The target was a pyrimidine 5'-nucleotidase from Pseudomonadota.

Target sequence: MQQQSEITCRAASPGPDLRHLDTWVFDLDHTLYTVDGDQHTAMEERICRFVQQHLGMARDPAWALQKRYLQDYGSTLAGLIRHHGIDPDHYHDEINDIAGLALKPAPQLRSGLARLPGRRLVFTNNCGRFARAVLDRLEIADLFCAIVDAKALDFRAKPDPAAYAALVALQGVHADRAVLFEDSARNLVPANALGMTTVWLNNGLGQSYWRIATPELHIDHETGNLTQFLHSIRV

Starting minibinder sequence: MSKIEKITKEDLEKYEKLQEKLQEQLKKAAKSNYFSSASPLEQLFDLLTYDMSEEEKEEFLEEFEFLIKMQRLKKEQRRKKQ

Modelled complex:
């Protein structure tokens, strides 16, 4: 069940001090945009049908495999590539449904992002073409200097530490001056260990992604509303 | 106050040197084909040390623990300035 955010009023309390940051790293899916439960379920069903069709599996075993690969490899696609040689372009073409998202311009998100000094990056387990399409529909693409996508990660998906090593190598990220915004708390674990500031987007949809033991996890900030958070921080 | 450690100048200098070392190991590790089934923190350590001898791994473990401690202290210091 989805927990409501405890942030219901923007009282005069000052927000978090993030003036030490010069690099703002955002997950795409369920972070820069959100979906309702029906849209989320539809996406999961498309993945299941992909697995059924391409591996010749009945629904229940395909669903179990989908979830096991998501757990073990950070994304279902990463497991499909590693064990079955699936073509990632074909997978992304069948799974991503930009029209079904019905994305609208996000002027309040845009103004929150525009407050951030330095560089804004997308760091996604998804494909860059879809990421750019999402950013274009939200009218925020010009605010980002790079998209580090599944292909740039050599399909080593978050929370695989190799994904974070690739982020550093490709974009020159200095962790102690960077923040990661993520809806999946397990994806914050390697970021925290590297010294990044961590912001968890607790939107209630991430329950299926949780398999990481919590004793090592430190979340610096939690919010149910990215836009509100971006307007509240001191920069 | 007696329970809160202070960050010394020597600590900051060591921290900056070790941040550079961490950055270099991440750049090297990005080219590796390493996989591990260990916990996420163990996976990160194993990746960072994939090209190290056992003696080098032991030294790096101490350095990595120092980095984590410094990161915590720096975050605590920033929170007090709120």
């Amino acid at each position: 069940m989805q927990q409501q955010s405890e942030i219901t009023c923007r009282a005069a309390s000052p927000g978090p001090d993030l003036r030490h940051l010069d690099t703002w790293v955002f997950d795409l899916d369920h972070t820069l945009y959100t979906v309702d439960g029906d849209q989320h379920t539809a996406m999961e069903e498309r993945i299941c049908r992909f697995v059924q069709q391409h591996l010749g599996m009945a629904r229940d075993p395909a669903w179990a495999l989908q979830k096991r690969y998501l757990q073990d490899y950070g994304s279902t696609l990463a497991g499909l590539i590693r064990h079955h040689g699936i073509d990632p372009d074909h997978y992304h073409d069948e799974i991503n449904d930009i029209a079904g998202l019905a994305l609208k311009p996000a002027p309040q998100l845009r103004s929150g992002l525009a407050r951030l000094p330095g560089r804004r990056l997308v760091f996604t387990n998804n494909c860059g073409r879809f990421a750019r399409a999402v950013l274009d529909r939200l009218e925020i693409a010009d605010l980002f200097c790079a998209i580090v996508d599944a292909k740039a990660l050599d399909f080593r998906a978050k929370p695989d530490p190799a994904a974070y090593a690739a982020l550093v190598a490709l974009q020159g990220v200095h962790a102690d001056r960077a923040v990661l915004f993520e809806d999946s708390a397990r994806n914050l674990v390697p970021a925290n260990a590297l010294g990044m500031t961590t912001v968890w987007l607790n939107n209630g949809l991430g329950q299926s992604y949780w398999r990481i033991a919590t004793p090592e996890l430190h979340i610096d900030h939690e919010t149910g509303n990215l836009t509100q958070f971006l307007h509240s921080i001191r920069v | 106050m007696s329970k809160i450690e202070k960050i010394t100048k020597e600590d900051l200098e060591k921290y900056e040197k070790l941040q550079e070392k961490l950055q270099e190991q991440l750049k090297k590790a990005a080219k590796s084909n390493y996989f591990s089934s260990a916990s996420p923190l163990e996976q990160l350590f194993d990746l960072l040390t994939y090209d190290m001898s056992e003696e080098e791994k032991e030294e790096f473990l101490e350095e990595f623990e120092f980095l984590i401690k410094m990161q915590r202290l720096k975050k605590e210091q920033r929170r007090k300035k709120q």

All structures and changes in binding described here were predicted by computation, and none was measured.

The first variant of the binder was p.Leu26Ser/p.Leu41Ile/p.Phe64Gln/p.Arg79Asn. Leu26, in helix 1, had packed against target Ala165, Val168 and Leu194, while the other three residues only grazed the target. Predicted affinity was lower than for the starting design, which remained the current lead. No reliable binding pose emerged. A small, polar serine probably covered the hydrophobic patch poorly, although its effect was not isolated.

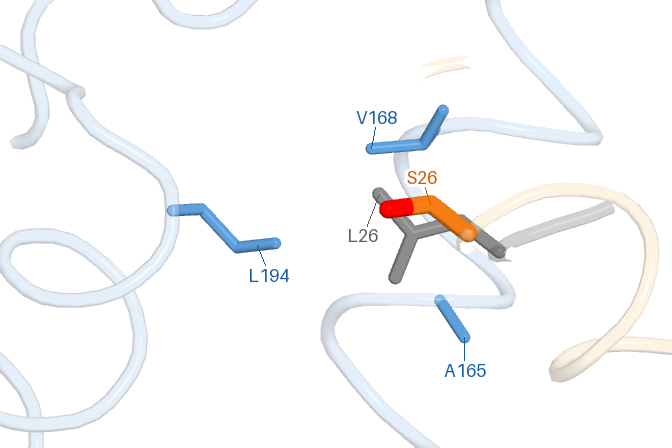
Binder substitution p.Leu26Ser, with the old side chain in gray, the new one in orange, and target Ala165, Val168 and Leu194 in blue. Throughout, dashed lines are the polar contacts of just the one model drawn; the description keeps to bonds found in a majority of the models.

In p.Phe35Met/p.Gln43Arg/p.Leu44Tyr/p.Gln82Glu, loop residue Phe35 had rested on target Arg82, and the terminal Gln82 had made only glancing contacts. In helix 2, Gln43 and Leu44 had both touched target Pro161, with Leu44 also reaching Ala193 and Leu194. The variant was predicted to bind more weakly and could not be placed with confidence. Two larger side chains may have crowded the proline.

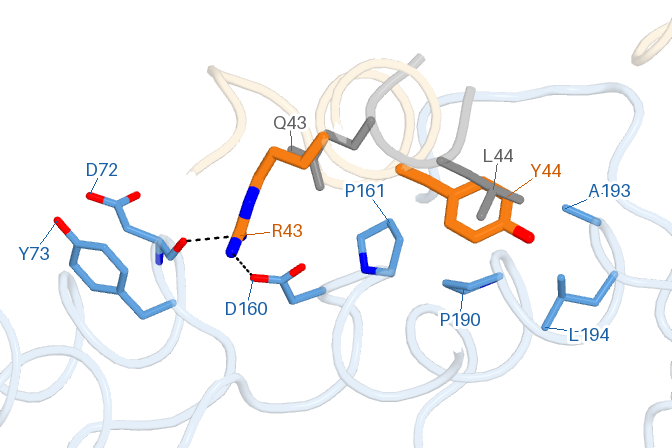
Substitutions p.Leu44Tyr and p.Gln43Arg with target residues including Pro161, Ala193 and Leu194.

Variant p.Gln19Lys/p.Tyr34Gln/p.Phe35Tyr altered Gln19, at the fringe of target Asp176, Tyr34, whose backbone hydrogen-bonded to target Arg156, and Phe35 on target Arg82. Predicted affinity was essentially unchanged, and the variant was not retained. Gln34 kept the backbone bond, and Tyr35 added packing and a hydrogen bond to Arg156. Lys19 formed a salt bridge with Asp176, but binder Tyr15 lost its bond to that aspartate, possibly offsetting the gains.

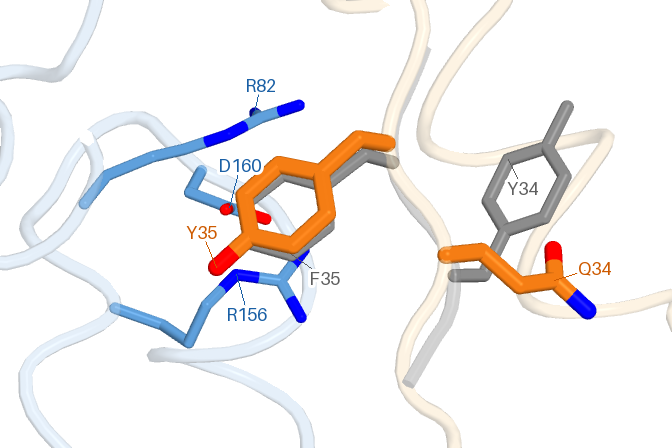
Substitutions p.Phe35Tyr and p.Tyr34Gln with target Arg82, Arg156 and Asp160.

Both substitutions in p.Tyr15Phe/p.Ala29Lys lay in helix 1, where Tyr15 had hydrogen-bonded to target Asp176 and Ala29 had brushed target Ala165. The pair was expected to reduce affinity, and the pose was uncertain. Either the missing hydroxyl or a long, charged lysine beside a nonpolar patch could have been responsible.

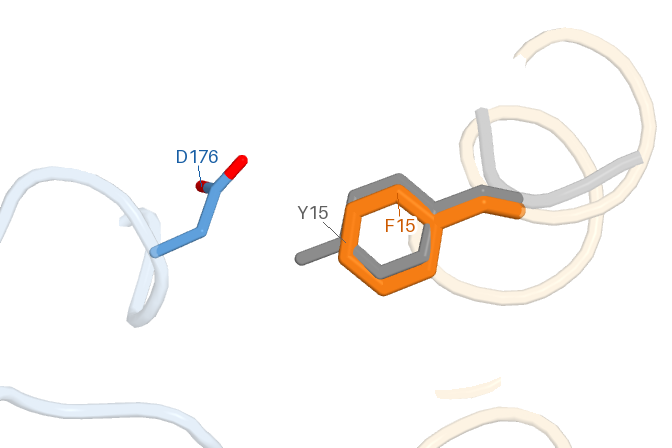
Substitution p.Tyr15Phe with target Asp176.

Variant p.Leu22Asn/p.Leu44Gln replaced two leucines that had packed on target Leu194, one from helix 1 and one from helix 2. It was predicted to destabilize the complex, and no dependable pose was found. Polar amides were probably poor partners for this hydrophobic surface.

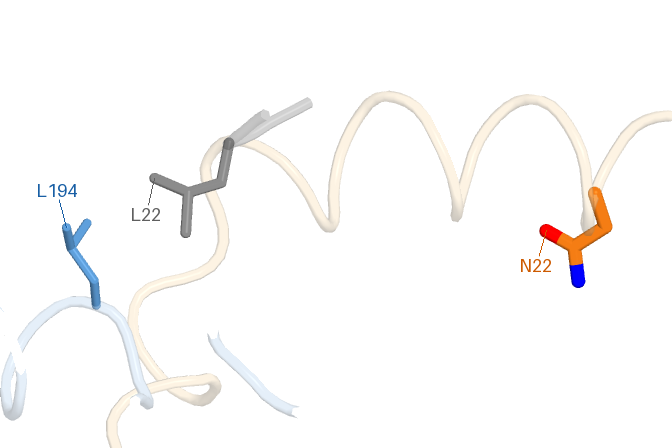
Substitution p.Leu22Asn, overlaid on the lead's pose, with target Leu194.

Variant p.Leu44Tyr/p.Gln82Glu repeated two earlier substitutions, affecting Leu44 on target Pro161, Ala193 and Leu194 and the loosely engaged Gln82. Predicted affinity was again lower, with the pose unresolved. Tyrosine may have been too bulky for the leucine's site, although repulsion between Glu82 and target Asp17 was not excluded.

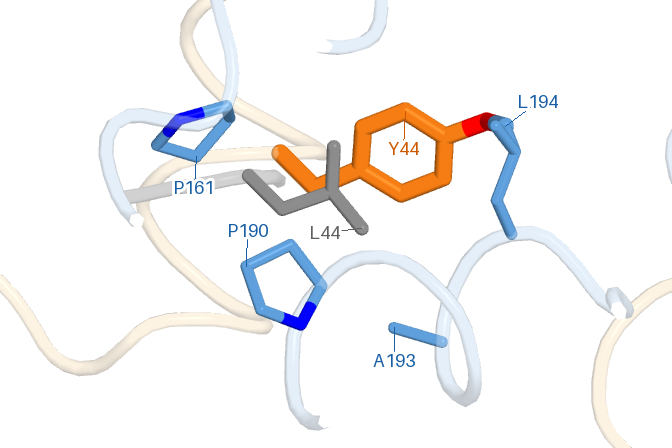
Substitution p.Leu44Tyr with target Pro161, Pro190, Ala193 and Leu194.

Next came p.Leu22Ala/p.Phe35Asn/p.Gln71Tyr/p.Arg79Lys. Leu22 and Phe35 had packed on target Leu194 and Arg82, respectively. In helix 3, Gln71 had lain against target Gly195 and hydrogen-bonded to the Leu194 backbone, while Arg79 skirted target Asp220. This variant was predicted to bind more weakly and lacked a trustworthy pose. Reduced packing at positions 22 and 35 or a ring crowding the target backbone were plausible causes.

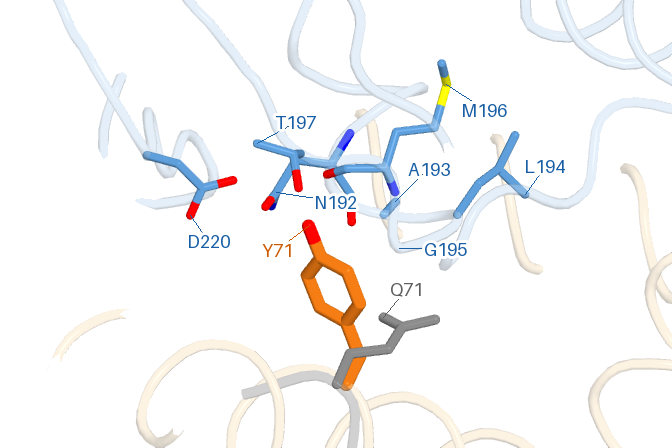
Substitution p.Gln71Tyr, overlaid on the lead's pose, with target residues including Leu194 and Gly195.

In p.Phe35Tyr/p.Pro40Leu/p.Leu47Tyr/p.Leu61Lys, Phe35 had contacted target Arg82, Pro40 target Ile212, and Leu47 target Pro161 and Ala162. Leu61 had no consistent partner. The combination was expected to enhance affinity and became the current lead. Tyr35 packed on both Arg82 and Arg156, Leu40 on target Pro159, Arg186 and Val189, and Tyr47 extended to target Ala165. Lys61 stayed clear of the target. Elsewhere, binder Lys75 gained a hydrogen bond to target Asn192, and Gln71 lost its backbone bond. Broader packing probably helped, but no single substitution could be credited.

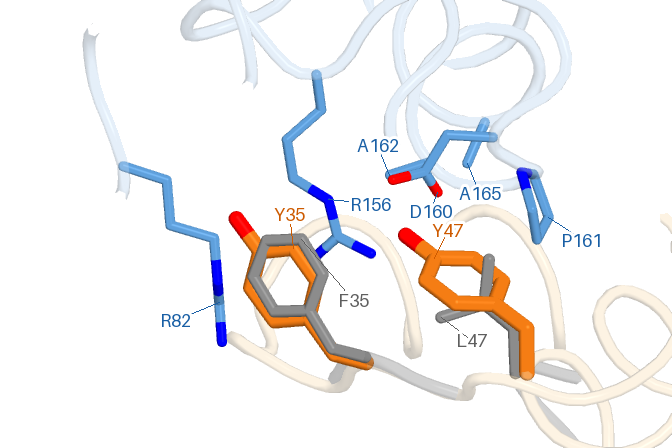
Substitutions p.Leu47Tyr and p.Phe35Tyr with target residues including Arg82, Arg156, Pro161 and Ala165.

Variant p.Tyr15Leu/p.Leu22Met changed the residues engaging target Asp176 and Leu194, respectively. Predicted binding was comparable to that of the current lead, which was kept. Leu15 made no lasting contact, whereas Met22 preserved the packing on Leu194. The Tyr15 hydrogen bond therefore seemed dispensable in this background, and another flexible hydrophobic residue appeared acceptable at position 22.

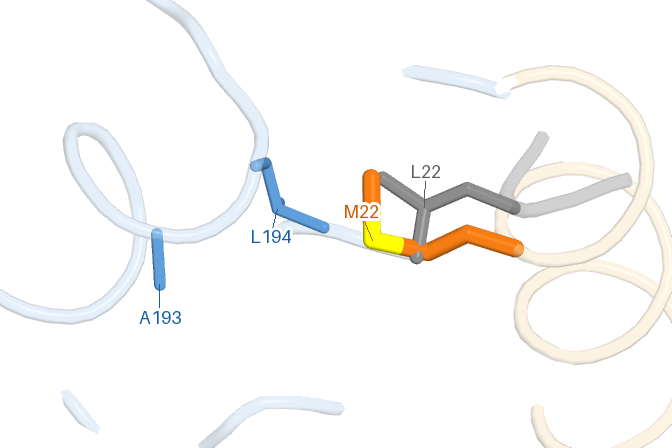
Substitution p.Leu22Met with target Ala193 and Leu194.

In p.Tyr15Gly/p.Gln43Phe/p.Phe64Leu, Tyr15 had bonded to target Asp176, Gln43 had packed on target Pro161, and Phe64 had grazed target Ala193. Predicted affinity was much lower, and no convincing pose was obtained. Glycine could have weakened helix 1, or phenylalanine could have fitted poorly against the proline.

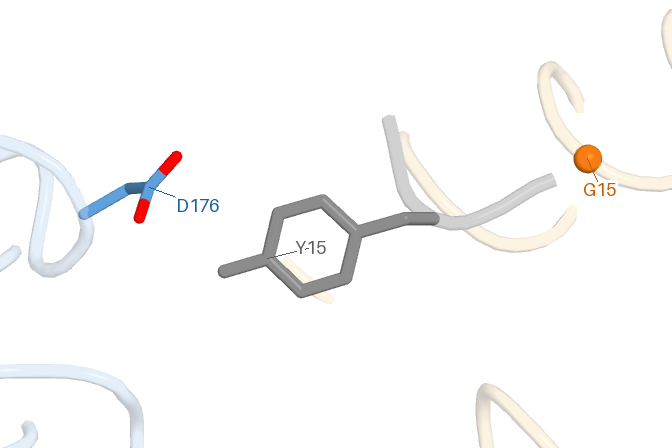
Substitution p.Tyr15Gly, overlaid on the lead's pose, with target Asp176.

Variant p.Leu67Tyr/p.Gln71Ser/p.Arg72Gln was confined to helix 3. Leu67 had lacked a stable contact, Gln71 had packed on target Gly195, and Arg72 had just reached target His218. It was predicted to stabilize the complex and was adopted as the current lead. Tyr67 packed on target Leu194 and hydrogen-bonded to its backbone, Gln72 packed on and bonded to His218, and Ser71 largely withdrew. Binder Ile68 now touched target Ala193, and Gln19 replaced Tyr15 as the partner of target Asp176. The added hydrogen bonds and packing likely outweighed the contact lost at position 71.

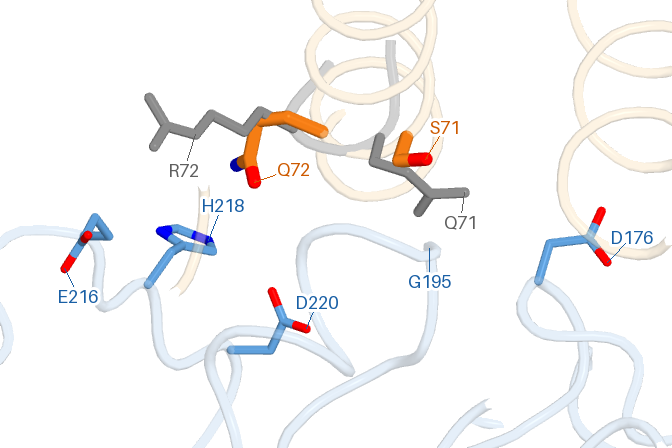
Substitutions p.Gln71Ser and p.Arg72Gln with target residues including Gly195 and His218.

Variant p.Ser39Pro/p.Glu42Gln lay around the start of helix 2, where Ser39 had hydrogen-bonded to target Glu216 and Glu42 had no regular partner. It was predicted to bind much more tightly and became the current lead. Neither new residue touched the target consistently, so contacts did not explain the gain. Proline may have stiffened the loop entering the helix, or removing a negative charge may have eased longer-range repulsion.

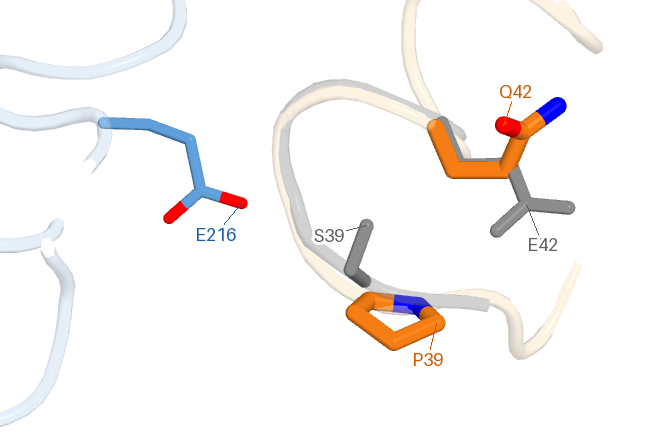
Substitutions p.Ser39Pro and p.Glu42Gln with target Glu216.

In p.Tyr15Phe/p.Lys75Glu/p.Arg78Val, Tyr15 had by then been marginal to the interface. Lys75 had formed a salt bridge with target Asp220 and hydrogen bonds to Asn192 and the Met196 backbone, and Arg78 had packed on and bonded to target His20. The variant was expected to reduce affinity sharply. Glu75 bonded to target His20 and Thr197 but brought a negative charge close to Asp220. Val78 lost the His20 contact, and Phe15 had no steady partner. Exchanging a salt bridge for repulsion was the likeliest cause, though it was not tested alone.

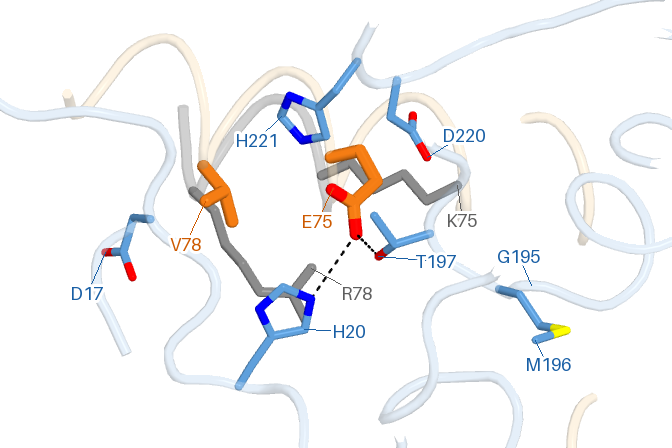
Substitutions p.Lys75Glu and p.Arg78Val with target residues including His20, Thr197 and Asp220.

Variant p.Asn33Lys/p.Tyr34Asn/p.Gln43Met replaced Asn33, at the edge of target Arg156, Tyr34, bonded to that arginine through its backbone, and Gln43 on target Pro161. It was predicted to destabilize the complex substantially. The backbone bond and proline packing both persisted, and Lys33 even gained a salt bridge with target Asp154. Binder Leu44 lost contact with target Pro190, but the contacts gave no clear account of so large a decline.

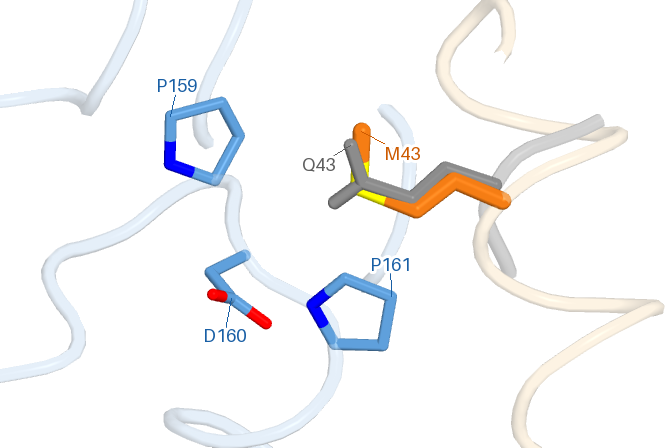
Substitution p.Gln43Met with target Pro159, Asp160 and Pro161.

The single substitution p.Gln43Phe changed the glutamine lying against target Pro161. Predicted affinity was far lower, and the binder could not be positioned reliably. This substitution might therefore have sufficed to explain the earlier variant that contained it. Arginine, methionine and phenylalanine here had all accompanied predicted losses, suggesting that the site, beside target Asp160, suited a moderately sized, neutral polar residue.

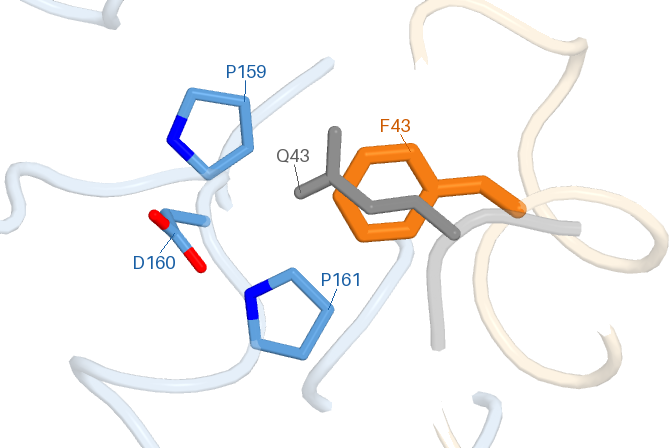
Substitution p.Gln43Phe with target Pro159, Asp160 and Pro161.

In p.Ile68Arg, the original helix 3 isoleucine had packed on target Ala193. The variant was predicted to bind more tightly and became the current lead. Arg68 kept that packing without a new hydrogen bond or salt bridge, and binder Leu44 lost its contact with target Pro190. The contacts thus left the gain unexplained, although arginine may have suited a partly exposed site by packing with its aliphatic stem and keeping its charge in water.

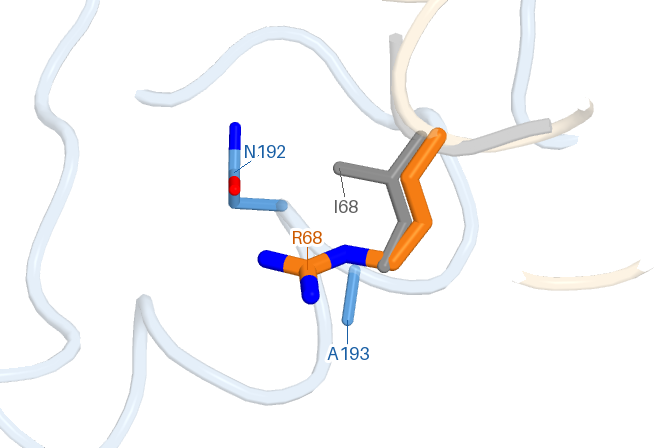
Substitution p.Ile68Arg with target Asn192 and Ala193.

Variant p.Leu40Gly/p.Arg78Met altered Leu40, on target Pro159, Arg186 and Val189, and Arg78, on target His20. Predicted affinity was little changed, and the current lead was retained. Gly40 only brushed Val189, while Met78 packed on His20 without the hydrogen bond. Unless the effects cancelled, neither the leucine's packing nor the arginine's bond appeared essential.

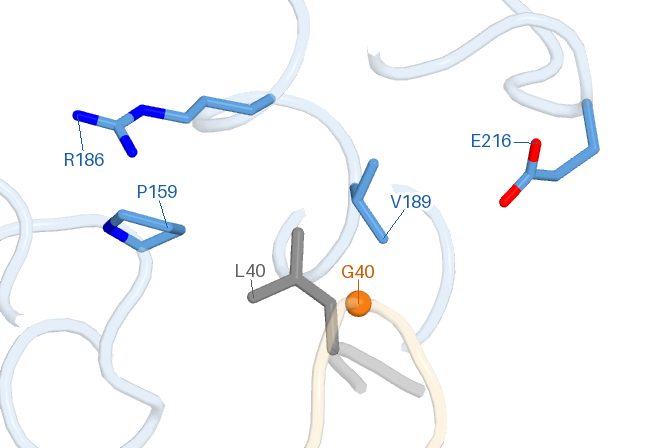
Substitution p.Leu40Gly with target Pro159, Arg186, Val189 and Glu216.

The best design overall carried p.Phe35Tyr/p.Ser39Pro/p.Pro40Leu/p.Glu42Gln/p.Leu47Tyr/p.Leu61Lys/p.Leu67Tyr/p.Ile68Arg/p.Gln71Ser/p.Arg72Gln. It was predicted to bind much more tightly than the starting design, with a confidently modelled interface.

Final sequence: MSKIEKITKEDLEKYEKLQEKLQEQLKKAAKSNYYSSAPLLQQLFDYLTYDMSEEEKEEFKEEFEFYRKMSQLKKEQRRKKQ

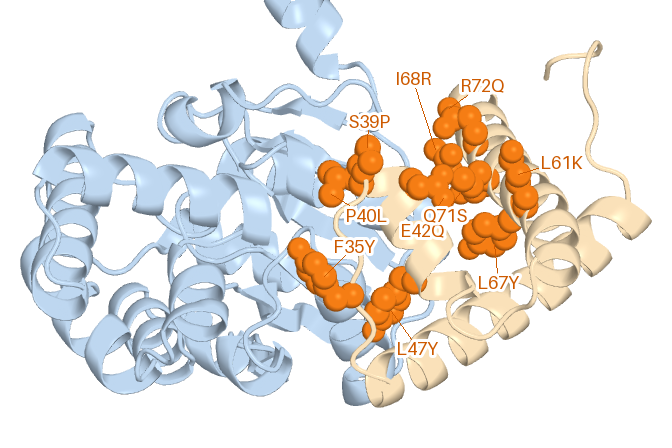
The final complex, with the target in pale blue, the binder in pale orange, and side chains that differ from the start as orange spheres.

Overall, the predictions favored covering the nonpolar target surface at Pro161, Ala162, Ala165 and Leu194 with leucines at binder positions 26 and 44, tyrosines at 47 and 67, and Gln43 against the proline. Around this patch, they favored Lys75 opposite target Asp220, Gln72 at target His218, Tyr35 against target Arg82 and Arg156, and Arg68 over target Ala193. The Pro39/Gln42 pair gave the largest predicted gain without steady contact, while positions 15, 40 and 78 tolerated some replacements.

The predictions argued most directly against phenylalanine at binder position 43. On the weaker evidence of combined substitutions, they also disfavored small or polar replacements for the leucines at 22 and 26, tyrosine or glutamine at 44, and an acidic side chain facing target Asp220.